User: The target is a secretion system C-terminal sorting domain-containing protein from unclassified Ignavibacteria: MWIAAVLSVTTDVEDNINEIPSDYVLYQNYPNPFNPSTKIRYSIPQAAKVSIALYNVLGIKVASLVETEQPVGNYEIVLNGNNLASGVYFVRMNAGNYSVTKKIVLMK

The starting minibinder is: MKKEEKREIVRKELKKRMKESMEKRIKKYREKGNKDYDGFLAALIAQMQIIAQDIYITYFDDDDEEDEEFMKEVAEKLIDEFFEEIEKELQ

A model of the two together, with the target as the first chain:
Amino acid sequence: MWIAAVLSVTTDVEDNINEIPSDYVLYQNYPNPFNPSTKIRYSIPQAAKVSIALYNVLGIKVASLVETEQPVGNYEIVLNGNNLASGVYFVRMNAGNYSVTKKIVLMK
Amino acid sequence: MKKEEKREIVRKELKKRMKESMEKRIKKYREKGNKDYDGFLAALIAQMQIIAQDIYITYFDDDDEEDEEFMKEVAEKLIDEFFEEIEKELQ
Repeated sequence: MWIAAVLSVTTDVEDNINEIPSDYVLYQNYPNPFNPSTKIRYSIPQAAKVSIALYNVLGIKVASLVETEQPVGNYEIVLNGNNLASGVYFVRMNAGNYSVTKKIVLMK
Repeated sequence: MKKEEKREIVRKELKKRMKESMEKRIKKYREKGNKDYDGFLAALIAQMQIIAQDIYITYFDDDDEEDEEFMKEVAEKLIDEFFEEIEKELQ
């Protein structure tokens, strides 16, 4: 993906206004299943301390992906699963009073 | 208790408790008008993880890599099955 494509999405004044998220959203990762990398996108409707972490099915935290204050916006991060066993994982996002969890599948 | 007998008990108990938790949560979600799907899923996943932890602690030594791997394998299969059911029921 090129910067020009991103700028074309954000250069329309109405699109920029409509791209300001109105809700916290954690999107399903893509690709899923993944091998060994996947993209995780999320939205923040107001500045918040954001925590995104990865857990296994037994509830053990296996990675911390985001742990910082973030302004309003739409975000994308890359999860690299090279050091993880194939299996089911959960991506959990906490921001303010909002908590969301998505199931993701690593298939090496 | 034999290893195979314990594993069969764990499979059955894990499935039973996760299914009951899922059914209860789906019922509450529908009673609330199918609102806040994200909150419903987060709560259900947290409960399934708690159930898995409780059964793991009840039946296995936490230092045994083989028992931990067994638990992860069984839980992963059940969770996949239940998520397919959730998508069918609520999607």

Where do they meet?

Reply: Binder helices 2 and 3 cover target strands and neighboring loops. On helix 2, D38 rests on target V100, I45 on F90 and T101, and Q49 and Q53 hydrogen-bond to the backbone of the target's N56–I60 loop. On helix 3, M71, K72, A75, E76 and I79 gather around target V57 and L58, while D80 forms a salt bridge with target K103. All structures here, and every gain, loss or tie, are computed rather than measured.

User: What does A42->N do?

Reply: Predicted affinity increases, and this variant becomes the current lead. On helix 2, alanine only grazes target T101. Asparagine hydrogen-bonds to T101 and the backbone of S99 and T101, and lies against V100. Its amide can both donate and accept hydrogen bonds, which probably suits this exposed strand.

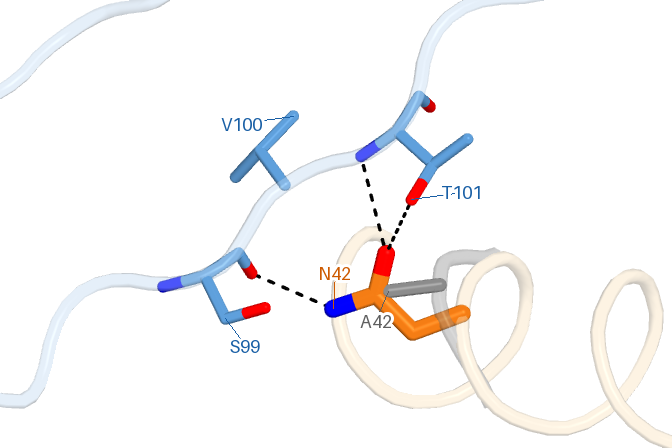
A42->N, with the old side chain gray, the new one orange and target S99, V100 and T101 blue. Here and below, any dashes link polar atoms that lie close in one sampled model; only those that persist from model to model count as bonds in the text.

User: And I45->D?

Reply: The variant is predicted to bind far more weakly. Isoleucine covers target F90 and T101, whereas with aspartate no reliable complex emerges. Burying a charge against an aromatic ring is the likely cost.

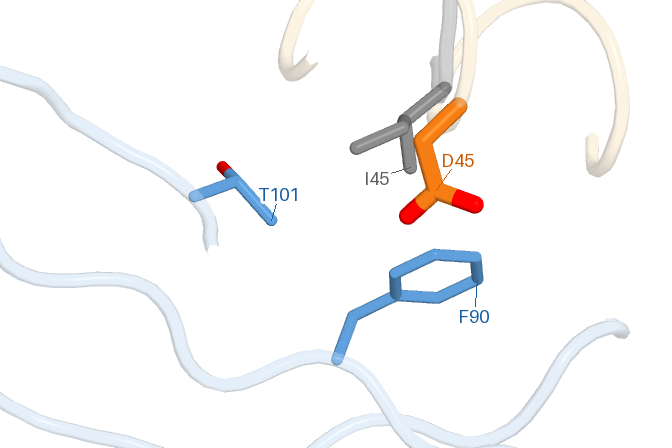
I45->D, overlaid on the earlier design's pose, with target F90 and T101.

User: What about L41->S/M71->L/F83->E?

Reply: It comes out far behind in the prediction. S41 gains a faint touch on target T101, and L71 keeps methionine's contact with target L58. On helix 3, position 83 trades packing against target K103 for a salt bridge, while binder N42 loses a hydrogen bond to T101. The charge pair may not repay the lost ring, though no change is isolated.

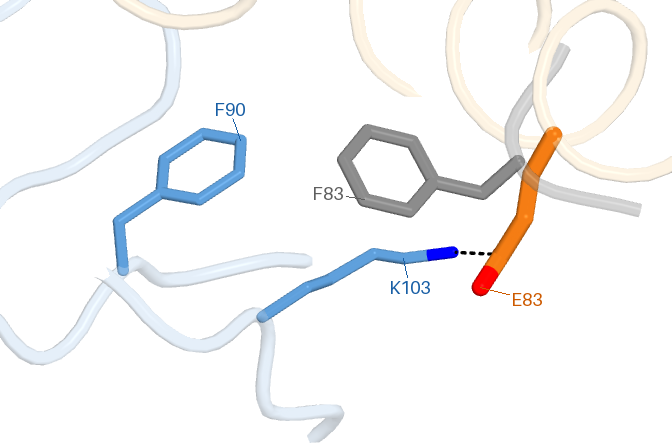
F83->E beside target F90 and K103.

User: How does K72->W/A75->Y/E76->I fare?

Reply: Predicted affinity decreases sharply, and the binder's placement becomes uncertain. The original helix 3 residues all lie against target V57, and E76 also hydrogen-bonds to the target's V88 backbone. Large rings may crowd the loop, and isoleucine's side chain cannot make that bond.

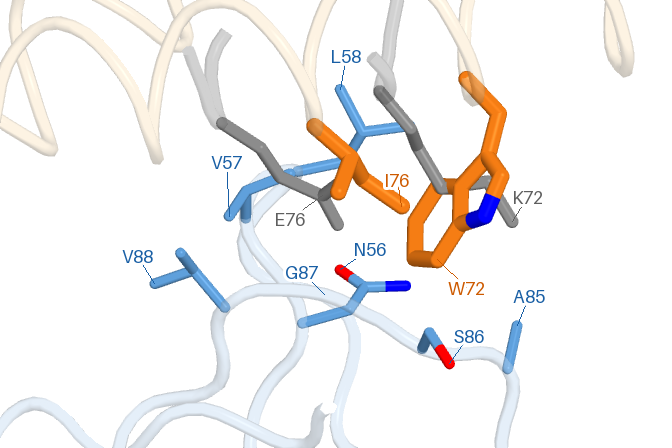
E76->I and K72->W with target N56, V57, L58 and A85 through V88.

User: What happens with N42->P/I45->R/I79->V?

Reply: Much weaker binding is predicted, with no dependable arrangement to inspect. Proline removes the amide that bonds to target S99 and T101 and may distort helix 2. Arginine puts a charge where I45 meets target F90, and valine shortens a side chain touching target V57 and F90. Any could contribute.

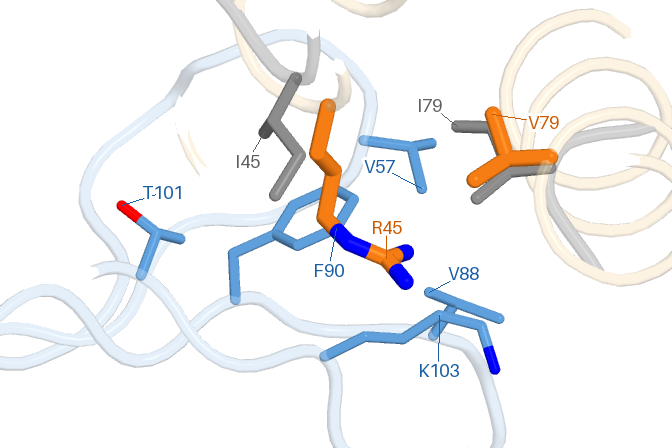
I79->V and I45->R, overlaid on the earlier pose, with target V57, V88, F90, T101 and K103.

User: And D38->V/N42->A/Q49->T?

Reply: This falls far behind the current lead in the prediction and cannot be placed reliably. It alters the residue resting on target V100 and removes the amides that bond to the target backbone at S99, T101 and N56. Losing those anchors together plausibly loosens helix 2.

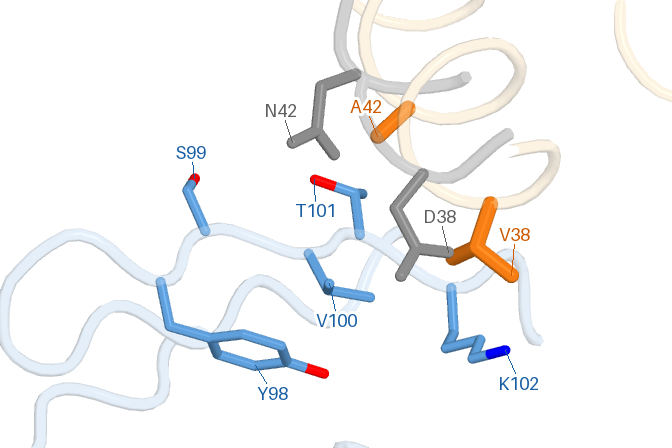
N42->A and D38->V, overlaid on the earlier pose, with target Y98 through K102.

User: What does N42->D/E68->G/E76->M give?

Reply: A large decrease in predicted affinity, without a trustworthy structure. Aspartate lacks the donor group N42 offers the target strand, and methionine gives up the carboxylate near target V88. E68 only brushes target L58 and I60, but glycine could destabilize helix 3. Their effects cannot be separated.

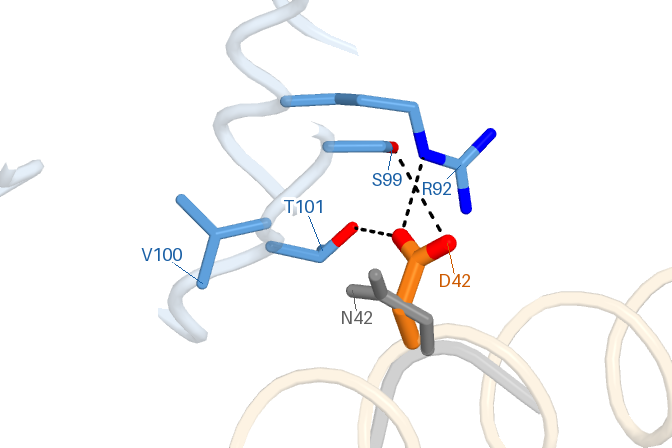
N42->D with target R92, S99, V100 and T101.

User: How about I45->V/A46->D?

Reply: This variant is predicted to bind more tightly and becomes the current lead. Valine keeps the contacts with target F90 and T101. Next along helix 2, A46 has no stable partner, whereas D46 forms a salt bridge with target R92. Binder F83 also gains target F90, while binder I79 loses K103. The new charge pair is a plausible cause, though neither change appears alone.

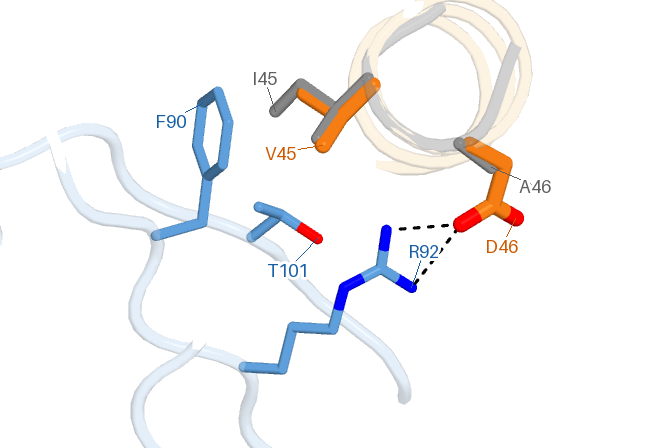
I45->V/A46->D with target F90, R92 and T101.

User: What follows from E68->S/F83->L?

Reply: Predicted affinity decreases greatly. Leucine hardly reaches target F90 and K103, where phenylalanine sits snugly. Serine loses E68's light touch on the target loop, and binder Q53 lets go of target L58. Position 83 may need a broad ring, although serine could share responsibility.

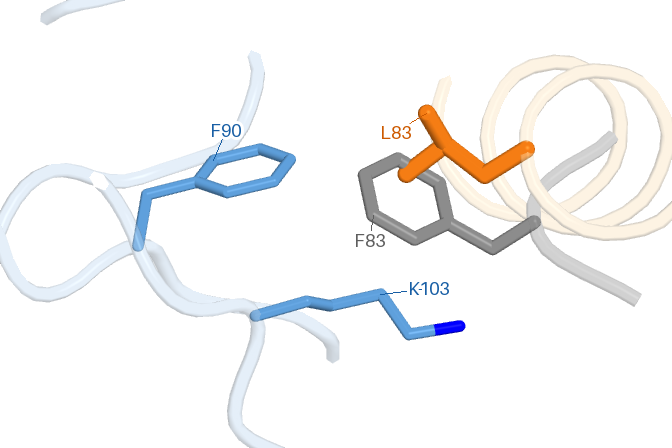
F83->L beside target F90 and K103.

User: And E68->T alone?

Reply: The prediction is about level, so E68 stays. Threonine still skims target L58 but not I60, and binder Q53 stops packing against L58. These peripheral contacts seem to matter little.

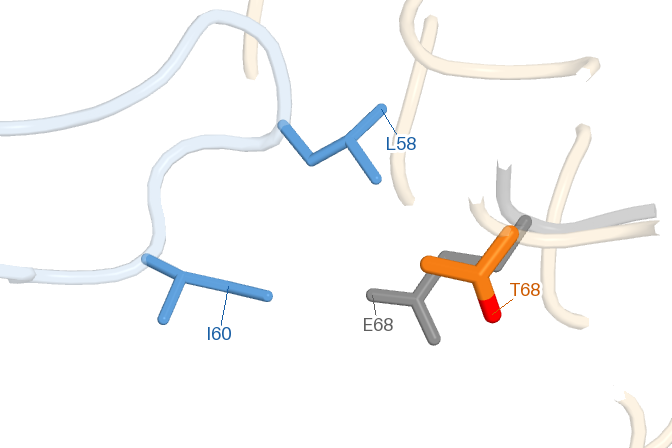
E68->T beside target L58 and I60.

User: What about K72->I?

Reply: Predicted affinity is essentially unchanged, and the current lead keeps K72. Both residues lean on target V57 and L58, suggesting that lysine's carbon chain already supplies enough nonpolar surface.

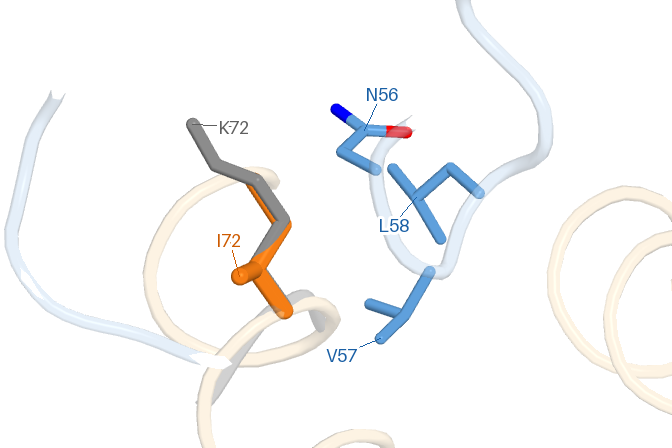
K72->I with target N56, V57 and L58.

User: How does E68->A/E76->V compare?

Reply: It is predicted to bind much more weakly. V76 still meets target V57 and V88 but loses the G87 contact and the hydrogen bond to the V88 backbone. A68 makes no lasting contact. Since position 68 tolerates threonine, losing E76 is the likelier cause.

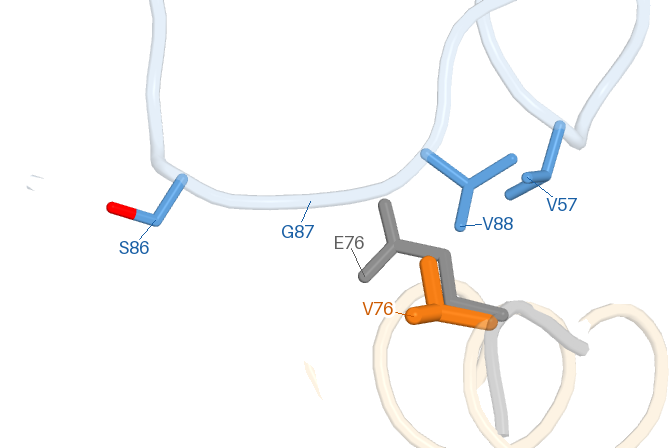
E76->V with target V57, S86, G87 and V88.

User: What does Q49->M/Q53->R/F83->W do?

Reply: It comes out ahead in the prediction, and all three changes enter the current lead. M49 gives up glutamine's bond to the target's N56 backbone and its L58 contact, keeping G59 and reaching F90. R53 loses the bond to target L58 and only grazes L58 and I60. W83 holds target F90 and K103 with a larger ring. Better nonpolar coverage of F90 may outweigh the lost hydrogen bonds, but the credit belongs to the set.

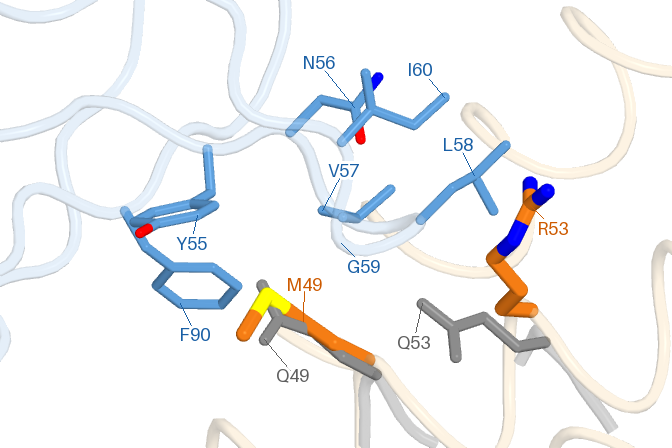
Q49->M and Q53->R with target Y55 through I60 and F90.

User: And D38->Y/L41->T/V45->W?

Reply: Predicted affinity decreases steeply. Y38 leaves target V100 and just brushes K102, while T41 loses a faint contact with target T101. W45 spreads across target F90, T101, K102 and K103. Binder D46, M49 and R53 gain contacts, yet W83 loses target F90. The bulky W45 may be displacing it, so added contacts need not mean a better fit.

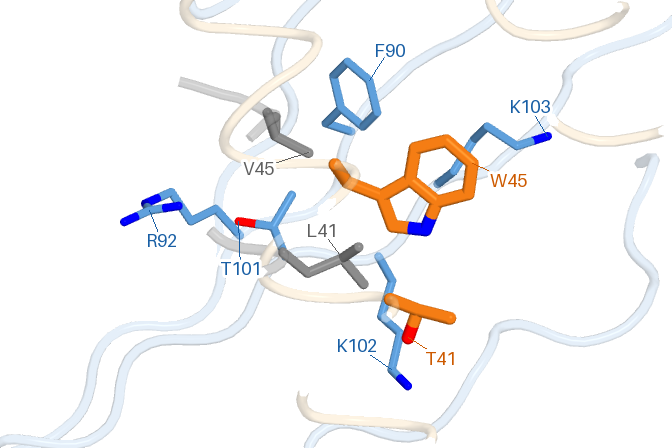
V45->W and L41->T with target F90, R92, T101, K102 and K103.

User: What about E68->K/I79->L?

Reply: The variant comes out behind in the prediction. L79 touches target V57 and F90 just as isoleucine does, and K68 remains marginal, near target L58. The contacts do not explain the decrease.

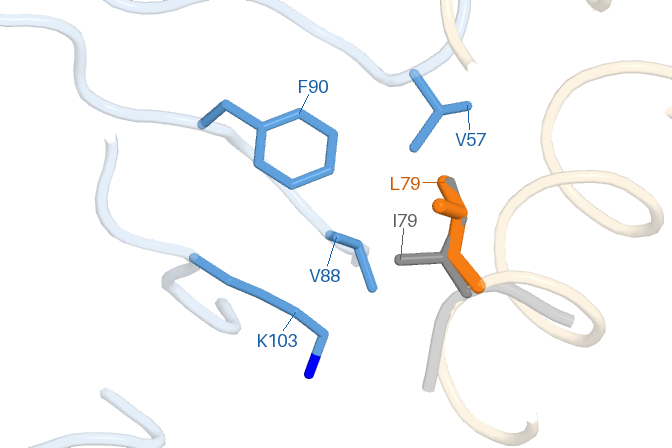
I79->L with target V57, V88, F90 and K103.

User: How does I57->A/E65->K/F82->V fare?

Reply: It roughly ties with the current lead in the prediction and is not carried forward. Binder position 57 on helix 2 and positions 65 and 82 on helix 3 have no persistent target contact before or after, which probably explains the tie.

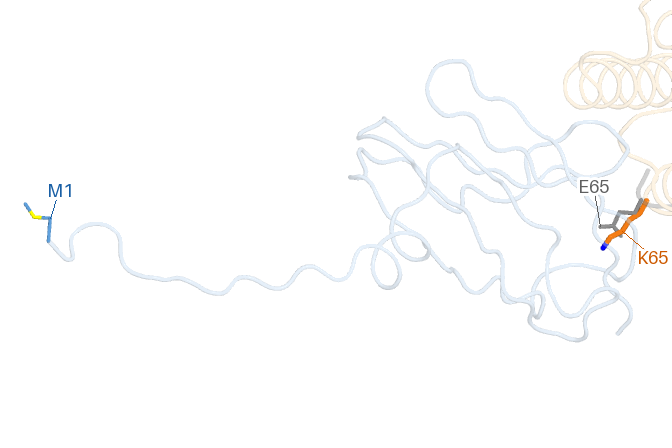
E65->K with target M1.

User: And D38->N?

Reply: Predicted binding stays about the same, so D38 remains. Both side chains rest on target V100, suggesting that this contact does not depend on charge.

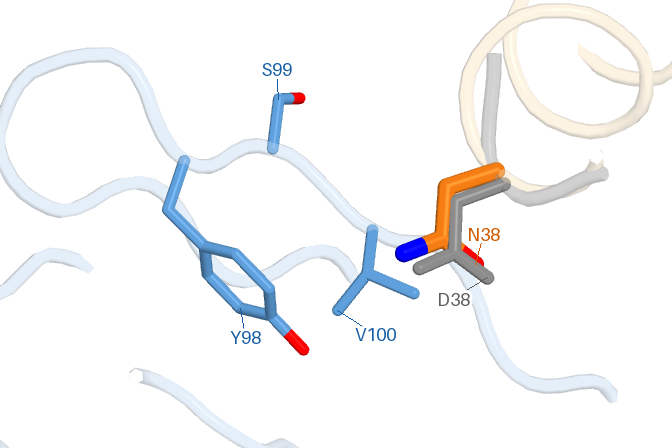
D38->N with target Y98, S99 and V100.

User: Which design is best overall, and what does this target want?

Reply: The best carries A42->N/I45->V/A46->D/Q49->M/Q53->R/F83->W and is predicted to bind far more tightly than the start, with a confidently modelled interface.

Its sequence is: MKKEEKREIVRKELKKRMKESMEKRIKKYREKGNKDYDGFLNALVDQMMIIARDIYITYFDDDDEEDEEFMKEVAEKLIDEFWEEIEKELQ

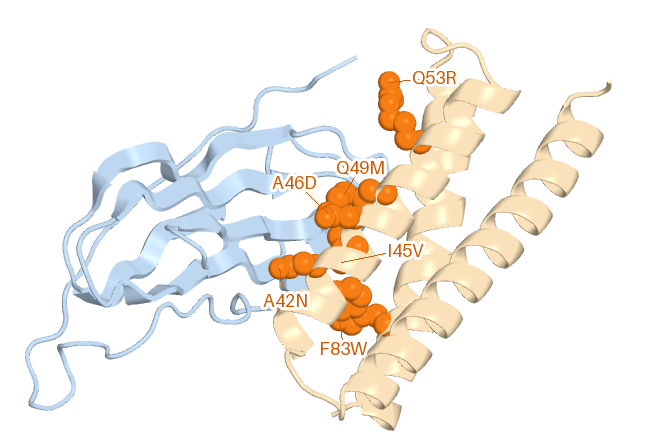
The final complex, with the target pale blue, the binder pale orange and side chains that differ from the start as orange spheres.

The predictions favor a nonpolar center with polar anchors around it. Binder V45, M49, I79 and W83 surround target F90, while K72, A75 and I79 cover target V57. Position 45 appears to suit a modest branched side chain, 83 an aromatic ring, and 72 either lysine or isoleucine.

Around that center, they favor asparagine at binder position 42 to bond with the target's S99–T101 strand, the only gain traced to a single change. They also favor acidic binder residues: D46 facing target R92, D80 facing target K103, and E76 reaching the target's V88 backbone. Binder positions 57, 65 and 82 look more forgiving, as do asparagine at 38 and threonine at 68.

The clearest thing to avoid is aspartate at 45, even though the best design carries one at neighboring 46. On the less direct evidence of combined changes, the predictions also disfavor arginine or tryptophan at 45, large rings at 72 and 75, nonpolar replacements for E76, and losing either the amide at 42 or the ring at 83.